# A nanobody against a Gordonia phosphodiesterase

The target is a phosphodiesterase from Gordonia: MPATSTSSLVEKTFATVAGLRHGRAVHRHGLVCAGDATIEAEQLPLASGPTVVRISKGLGTPAGLPDLVGVALRLPTGDTDAVGEPRHWDLLLSGPVRRIGVVDVPTPTATWNDLEVSTISPFAWNGEHWTVSARLLAPHVLGGLDLASLADALQAGGGLSLEARQTDHRTPLGFVDLTRVGVDPDVAFDPVDTMPSGVEQVPAWLGSLRRNAYRGSRRGRPAPPTSRSA

The starting nanobody (VHH) is: QVQLVETGGGSVQAGDSLTLSCAASERISSGSAGGWYRQVPGKEREPVAALNNRTKKTNYADSVEGRFTISRDNAKNTMYLRMSSLKPEDTAVYYCAAFSRSSAKPWQRYWGQGTQVTVSS

Modelled complex:
Amino acid sequence: MPATSTSSLVEKTFATVAGLRHGRAVHRHGLVCAGDATIEAEQLPLASGPTVVRISKGLGTPAGLPDLVGVALRLPTGDTDAVGEPRHWDLLLSGPVRRIGVVDVPTPTATWNDLEVSTISPFAWNGEHWTVSARLLAPHVLGGLDLASLADALQAGGGLSLEARQTDHRTPLGFVDLTRVGVDPDVAFDPVDTMPSGVEQVPAWLGSLRRNAYRGSRRGRPAPPTSRSA
Amino acid sequence: QVQLVETGGGSVQAGDSLTLSCAASERISSGSAGGWYRQVPGKEREPVAALNNRTKKTNYADSVEGRFTISRDNAKNTMYLRMSSLKPEDTAVYYCAAFSRSSAKPWQRYWGQGTQVTVSS
């Protein structure tokens, strides 16, 4: 049996890179882009439509030094809420990842080039376990792991290639075309409350830990104001 | 399918100039990017120069700034790298690349086969 300490290290790395340590708000030091998702597979409760992506550095090291990378990805589910607004699922991906056996392991990098990120821990849906991975499709970035340099490169165009992965099978999921680079929406990604009905985090205790972390960070705060017209 | 072919490599002395050419088999739209990369054996391929075909902005690695110039001739569908004041540390295999998307396909990077540049001291 693998040691529990190895599993705990992976969990701590996932939580840190995914940006969960600050409750509802994701780091202000990320690069936010708007885009369009094209979802071609039916294996997950996802659909084509508008998307928002935040790319961030995990430790915030200076541009010339290695760091981990986080990608928050807001994808449509195809459902709507009671007032007709589209529902979404917020996925937190960490990387760069290296596949070791059946596990994606995040490792630090000094470059945006060939970046691949993954949800790391799987989700259960319709009796199957899946992870989601994304590969950054961009012109090569000169100047190391610098968010401003990445934004400059993406002005020529860029996207994400998405894949759903099982233990012994990979399925192309689709892609994201990044259409506006360096936008600054006040977006709080919520991977727990946006998770579609019937999807569960695996292992179950990780889902409980993530819910408790989000709820704990809200404790003692006033309720957020409701959305209202300008 | 886009194919890229580099030409113009060779052996030169330090201080000499060379111009590399990269011809594309299909027209690459003005909404794409082009670039030159180089690789020394045992090291990772590194970007050297980049050209945004849409905005015409150029960017260079610090090691070649002021010595190398990237350009494009749209009529010939050809990208160039003019290398002057060459140094022995510029010795590498040079690759051109194109980064492009169509309405039916996601963003992709296309690579040439590479051309050797050797600079003797």

Every structure and binding effect described here is predicted by computation, not measured.

## CDR3 and its neighbouring loops

Ser32Pro+Ser103Gly+Pro106Arg (numbering runs sequentially along each chain) ranks far worse than the starting design. Neither Ser32 in CDR1 nor Ser103 in CDR3 has a steady partner, while Pro106 in CDR3 rests on the target's Phe175. The variant cannot be placed on the target with confidence, so the responsible replacement is unclear. The start remains the incumbent, the best design so far and the base for the next variant.

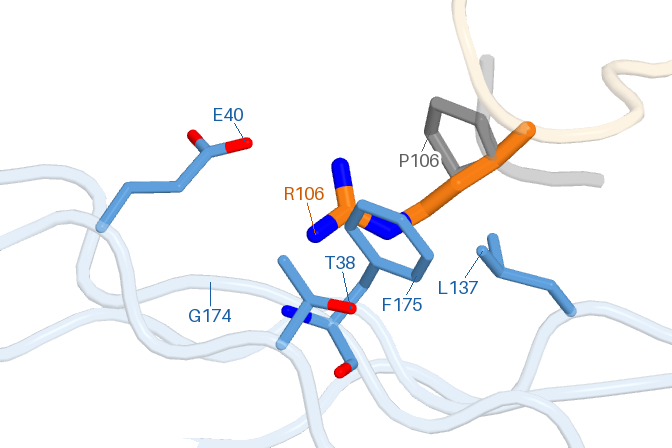
Pro106Arg is overlaid on the earlier pose near target Leu137, Gly174 and Phe175, with the old side chain gray, the new one orange and target residues blue. Here and below, any dashes link polar atoms that lie close in one sampled model; the description keeps to bonds found in a majority of the models.

With Phe99Lys+Pro106Val, both in CDR3, the modelled interaction gets much weaker. The incumbent's Phe99 lies across a target patch made of Leu137, Ala138, Pro139, Gly157 and Gly158. No reliable pose emerges for the variant. A charged lysine probably suits this largely nonpolar surface poorly, although the valine may contribute too.

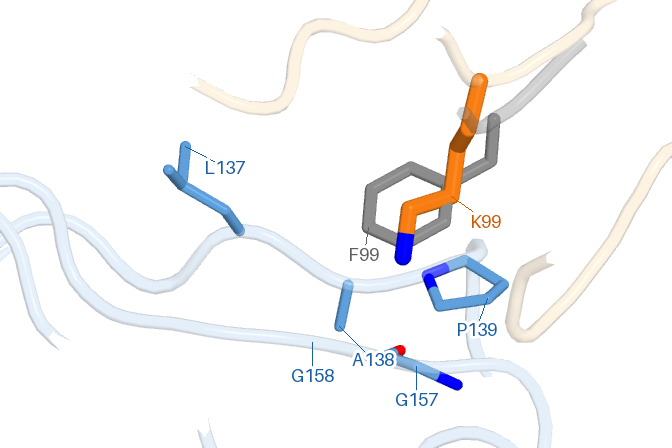
Phe99Lys is overlaid on the earlier pose beside target Leu137, Ala138, Pro139, Gly157 and Gly158.

Phe99Leu+Pro106Leu+Trp107Met also ranks far worse, and its position on the target is uncertain. The binder's Trp107 normally shares target Leu137, Gly157 and Gly158 with Phe99, and hydrogen-bonds to Asp177 and the Gly158 backbone. All the new side chains are hydrophobic, which suggests that greasiness alone cannot stand in for ring shape and hydrogen bonding.

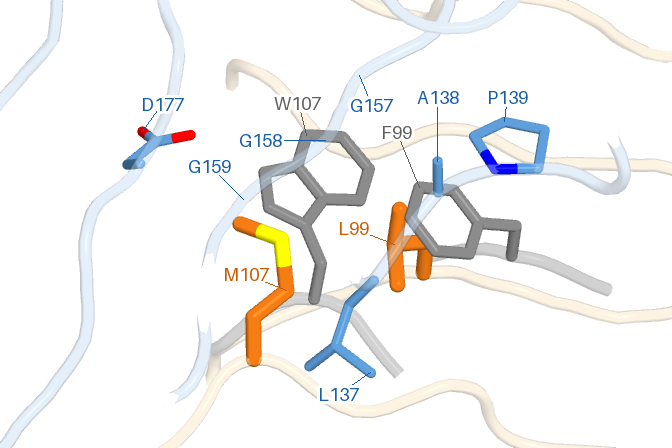
Trp107Met and Phe99Leu are shown with target Leu137, Pro139, Gly158 and Asp177.

In CDR2, Asn52Pro makes the modelled interaction much weaker. Asn52 sits against Ala156 in a target helix, whereas the proline variant finds no convincing pose. Proline lacks a backbone NH and restricts the chain's geometry, so it may distort the loop as well as remove the asparagine's contact.

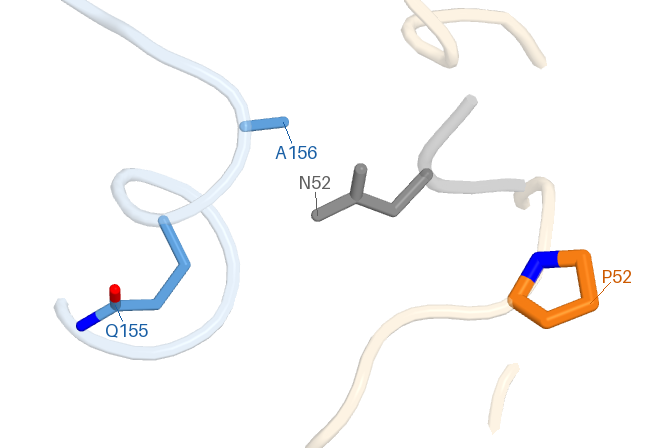
Asn52Pro is overlaid on the earlier pose near target Gln155 and Ala156.

Arg101Trp, in CDR3, ranks far worse than the incumbent. Arg101 forms a salt bridge with Asp177 on a target strand. Neutral, bulky tryptophan cannot supply that charge pairing, a likely reason why no dependable complex is predicted.

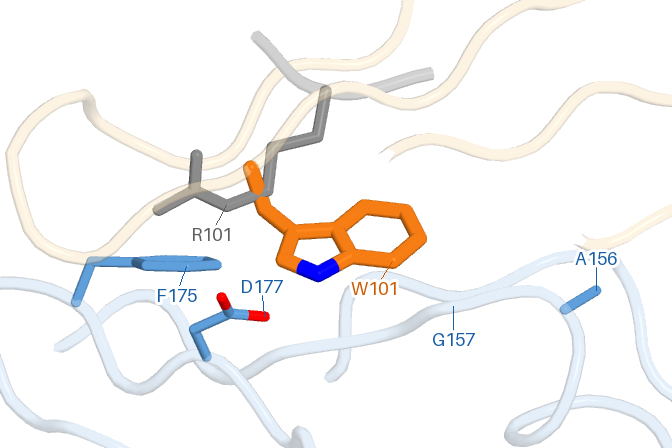
Arg101Trp is shown with target Ala156, Gly157, Phe175 and Asp177.

Phe99Ile on its own leaves the modelled interaction much weaker, with no trustworthy pose. Isoleucine is nonpolar but shorter and branched near the backbone, so it probably cannot cover the target from Pro139 to Gly158 as a flat ring does. The start is still the incumbent.

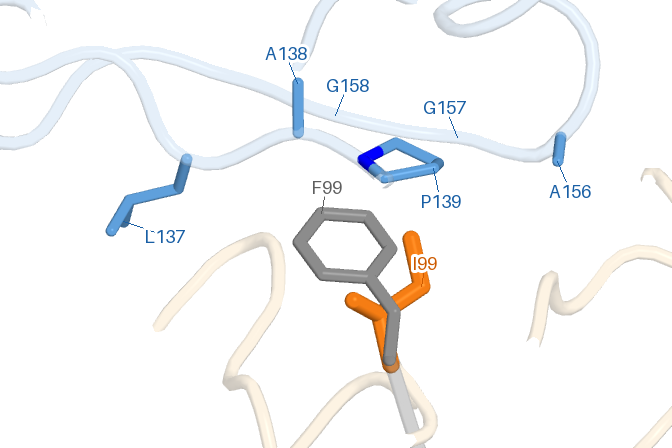
Phe99Ile is shown with target Leu137, Ala138, Pro139, Gly157 and Gly158.

## The target's Phe175 strand and His140 loop

Pro106Gln+Arg109Met, both in CDR3, ranks far better and becomes the incumbent. Gln106 keeps the contact with target Phe175, adds Leu137 and hydrogen-bonds to Ser161. Met109 gives up arginine's hydrogen bond to the target's Ala138 backbone but lies against Pro139 as well as His140. The binder's framework residue Pro47 loses its contact with His140.

Glutamine's reach and polar tip seem well matched to a surface that mixes nonpolar side chains with a hydroxyl. Because the replacements arrive together, neither can take the credit alone.

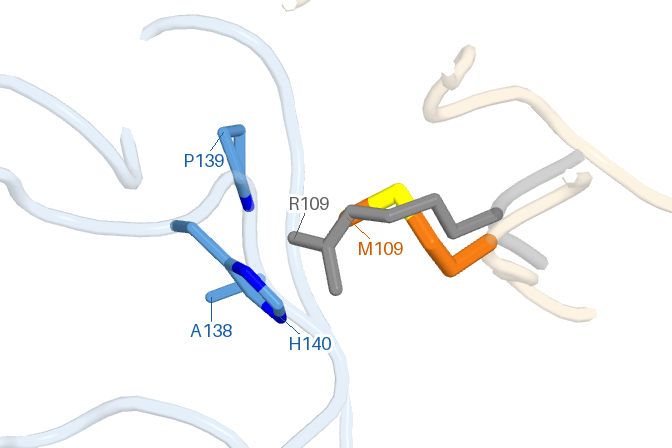
Arg109Met is shown with target Ala138, Pro139 and His140.

Adding Ala50Ile in CDR2 makes the modelled interaction stronger. Alanine only grazes Leu142 in the target loop, while isoleucine settles against it, probably filling a gap between nonpolar surfaces. Ile50 is carried forward with Gln106 and Met109.

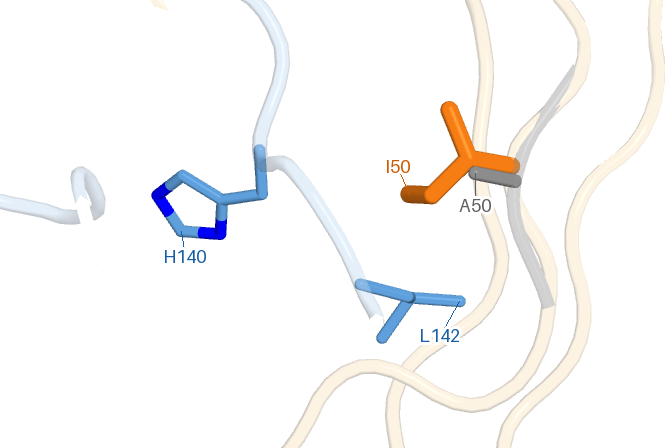
Ala50Ile is shown with target His140 and Leu142.

## CDR1 and the aromatic residues of CDR3

Gly31Tyr, in CDR1, ranks about level with the incumbent and is not kept. The glycine brushes target Ala156 and Gly157, and the tyrosine finds no lasting partner, although the binder's Arg54 gains contact with Ala156. A large side chain apparently adds little when it does not engage the target.

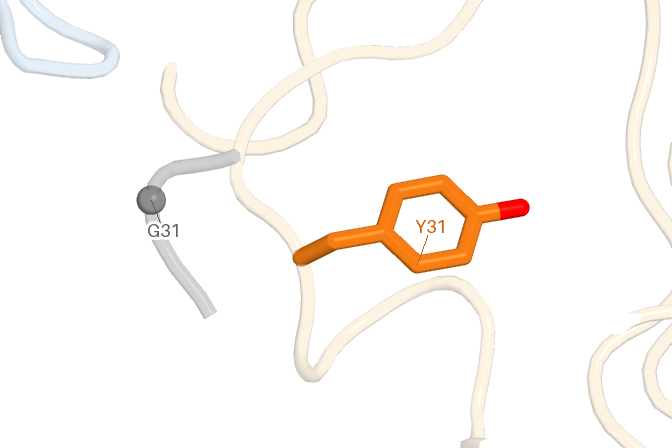
Gly31Tyr is shown with the old binder overlaid on the new pose and no target residue close enough to draw.

The modelled interaction gets weaker with Gly31Ser+Phe99Tyr. Ser31 makes no steady contact, and Arg54 again picks up target Ala156. Tyr99 keeps most of phenylalanine's footprint and hydrogen-bonds to the target backbone at Leu137 and Gly157, but no longer covers Gly158. The new bonds may not repay the cost of taking a hydroxyl out of water, though the serine's share is unknown.

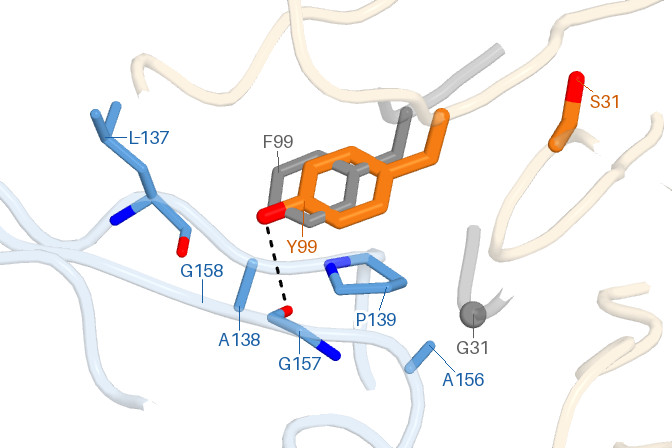
Phe99Tyr and Gly31Ser are shown with target Leu137, Pro139, Ala156, Gly157 and Gly158.

Phe99Met+Gln106Tyr+Trp107Leu ranks far worse. It removes the rings that cover target Leu137, Gly157 and Gly158, along with tryptophan's hydrogen bonds and the glutamine beside target Phe175. The prediction settles on no clear pose, which fits a need for those rings without singling out any replacement.

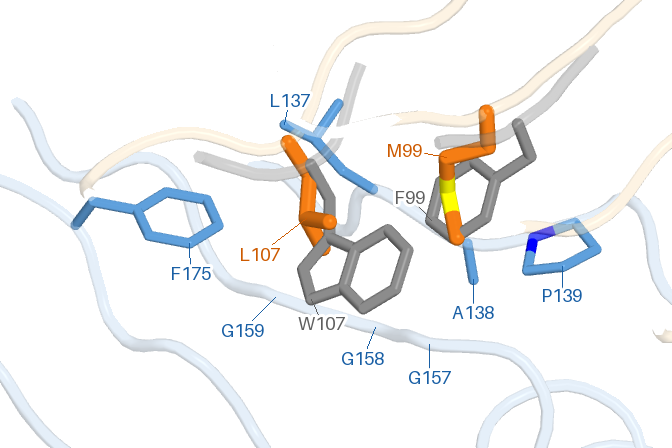
Phe99Met and Trp107Leu are shown with target Leu137, Pro139, Gly157, Gly158 and Phe175.

Asn59Gly+Phe99Tyr ranks worse than the incumbent. In CDR2, Asn59 leans on target Leu142, which glycine hardly reaches. Tyr99 again gains backbone hydrogen bonds to target Leu137 and Gly157 while losing Gly158. A similar decline alongside a different replacement casts suspicion on the tyrosine, without isolating it.

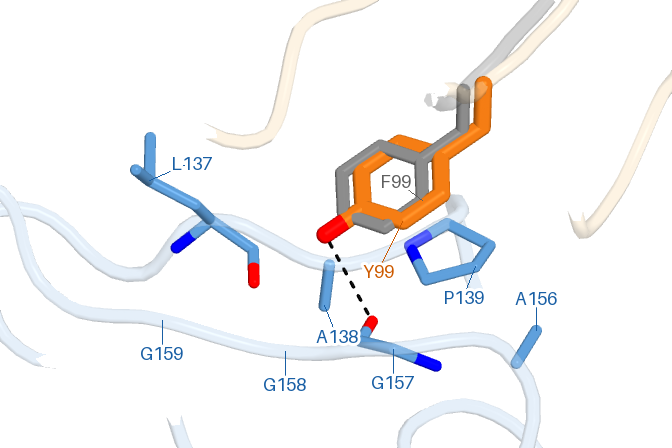
Phe99Tyr is shown with target Leu137, Ala138, Pro139, Gly157 and Gly158.

With Trp107Tyr+Met109Gln, the modelled interaction becomes much weaker. Tyr107 retains tryptophan's packing partners, adds target Gly159 and hydrogen-bonds to the Gly158 and Gly159 backbone, but the bond to Asp177 is gone. The binder's Phe99 also slips off Gly157 and Gly158. Met109 by now only skims target Ala138 and His140, and Gln109 holds no steady contact. Tryptophan may help seat the neighbouring ring, though the change at 109 could also matter.

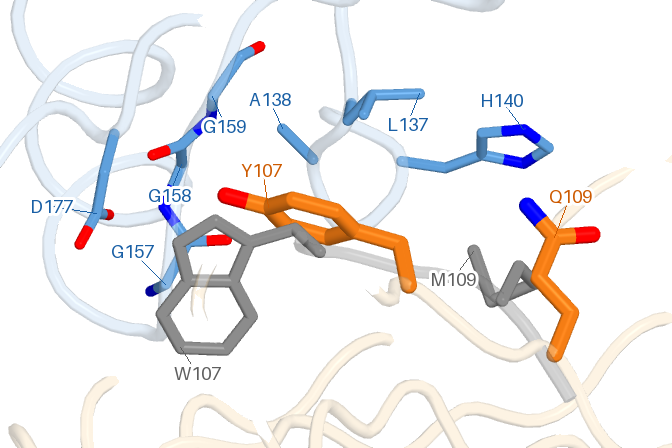
Trp107Tyr and Met109Gln are shown with target Leu137, His140, Gly158, Gly159 and Asp177.

Gly31Ile+Ser32Pro+Ala104Gly ranks better, and all three replacements enter the incumbent. In CDR1, Pro32 rests on target Ala156, which serine scarcely reached, while Ile31 has no stable partner. In CDR3, Gly104 only grazes target Phe175, as alanine did, and Arg101 now presses against its salt-bridge partner Asp177.

Proline may steady CDR1 against the helix, but its contribution is not separated from the others. Ser32Pro also appears in the first variant, which ranks far worse, so the accompanying residues evidently matter.

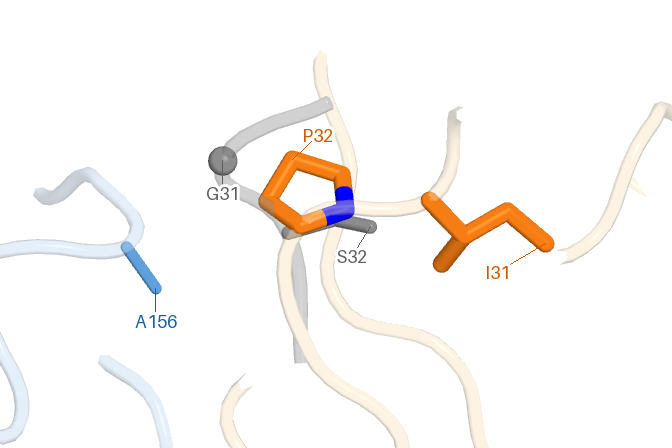
Ser32Pro and Gly31Ile are shown with target Ala156.

Against this incumbent, Asn59Met+Phe99Tyr+Trp107Leu gives a much weaker modelled interaction. Met59 lies on target Leu142, now only lightly touched by Asn59. However, Tyr99 holds just Ala138 and Pro139, and Leu107 keeps Gly157 and Gly158 while losing Leu137 and tryptophan's hydrogen bonds.

Elsewhere on the binder, Lys57 gains packing against target Asp152, but Gln106 loses its bond to Ser161 and Arg101 its packing on Asp177. The gains in CDR2 seem unable to offset a loosened CDR3.

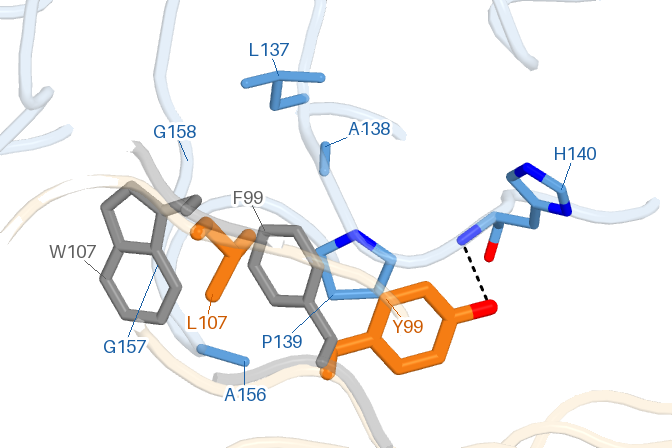
Phe99Tyr and Trp107Leu are shown with target Leu137, Ala138, Pro139, Gly157 and Gly158.

## The target's helix and the Pro139 patch

Arg54Met+Thr55Ile, in CDR2, leaves the ranking essentially unchanged, so the incumbent stays. Met54 touches target Gln155 and Ala156 just as arginine does, and Ile55 adds Asp152 to threonine's contact with Gln155. This edge of the helix seems to tolerate more hydrophobic partners without rewarding them.

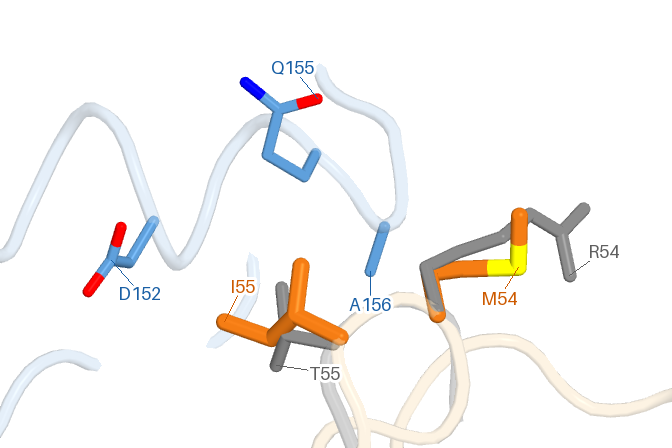
Arg54Met and Thr55Ile are shown with target Asp152, Gln155 and Ala156.

Ala33Arg+Phe99Trp ranks far worse. In CDR1, Arg33 keeps alanine's contact with target Pro139, reaches Ala156 and hydrogen-bonds to the His140 backbone. Trp99 bonds to the target's Gly157 backbone but loses Gly158. Meanwhile the binder's Ile50, Arg54 and Trp107 come away from Leu142, Gln155 and Leu137, respectively. The larger side chains probably crowd the centre and push their neighbours off the target.

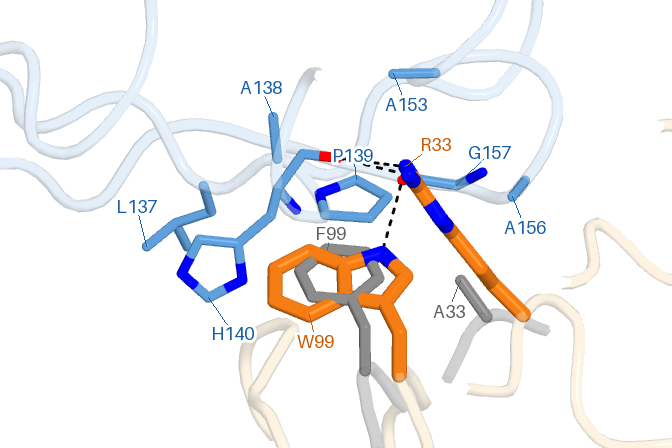
Phe99Trp and Ala33Arg are shown with target Leu137, Pro139, His140, Ala156 and Gly157.

## The whole interface

The best design overall carries Gly31Ile+Ser32Pro+Ala50Ile+Ala104Gly+Pro106Gln+Arg109Met. It ranks far better than the start, and its interface is predicted with confidence.

Its sequence is: QVQLVETGGGSVQAGDSLTLSCAASERISSIPAGGWYRQVPGKEREPVAILNNRTKKTNYADSVEGRFTISRDNAKNTMYLRMSSLKPEDTAVYYCAAFSRSSGKQWQMYWGQGTQVTVSS

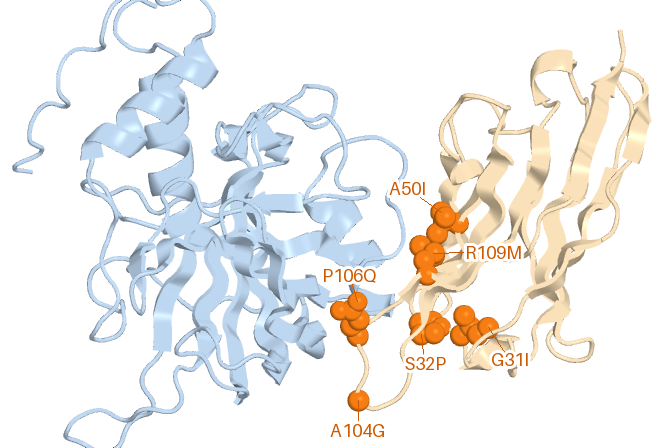
The whole final complex is shown with the target pale blue, the binder pale orange and the side chains that differ from the start as orange spheres.

The predictions favor an aromatic centre, with the binder's Phe99 and Trp107 covering target Leu137, Gly157 and Gly158, and the tryptophan hydrogen-bonding to Gly158 and Asp177. Every variant that changes either ring ranks worse, although only position 99 is tested alone. Beside them, the favored arrangement has positively charged Arg101 facing target Asp177, and Gln106 reaching Ser161 and Phe175, the glutamine introduced together with Met109.

Around that centre, the predictions favor close nonpolar fits: the binder's Ile50 on target Leu142, a small Ala33 on Pro139, and Pro32 on Ala156 in the company of Ile31 and Gly104. The best design also has polar links from Asn52 and Lys57 to target Asp152, and from framework Tyr37 to His140, though Lys57 and Tyr37 are never varied. Binder positions 31, 54 and 55 appear more tolerant.

The predictions argue against proline at 52, trading the charge at 101 for a bulky ring, non-aromatic side chains at 99 and 107, and enlarging 33 and 99 together. In these variants, extra backbone hydrogen bonds do not make up for disturbed packing at the aromatic centre.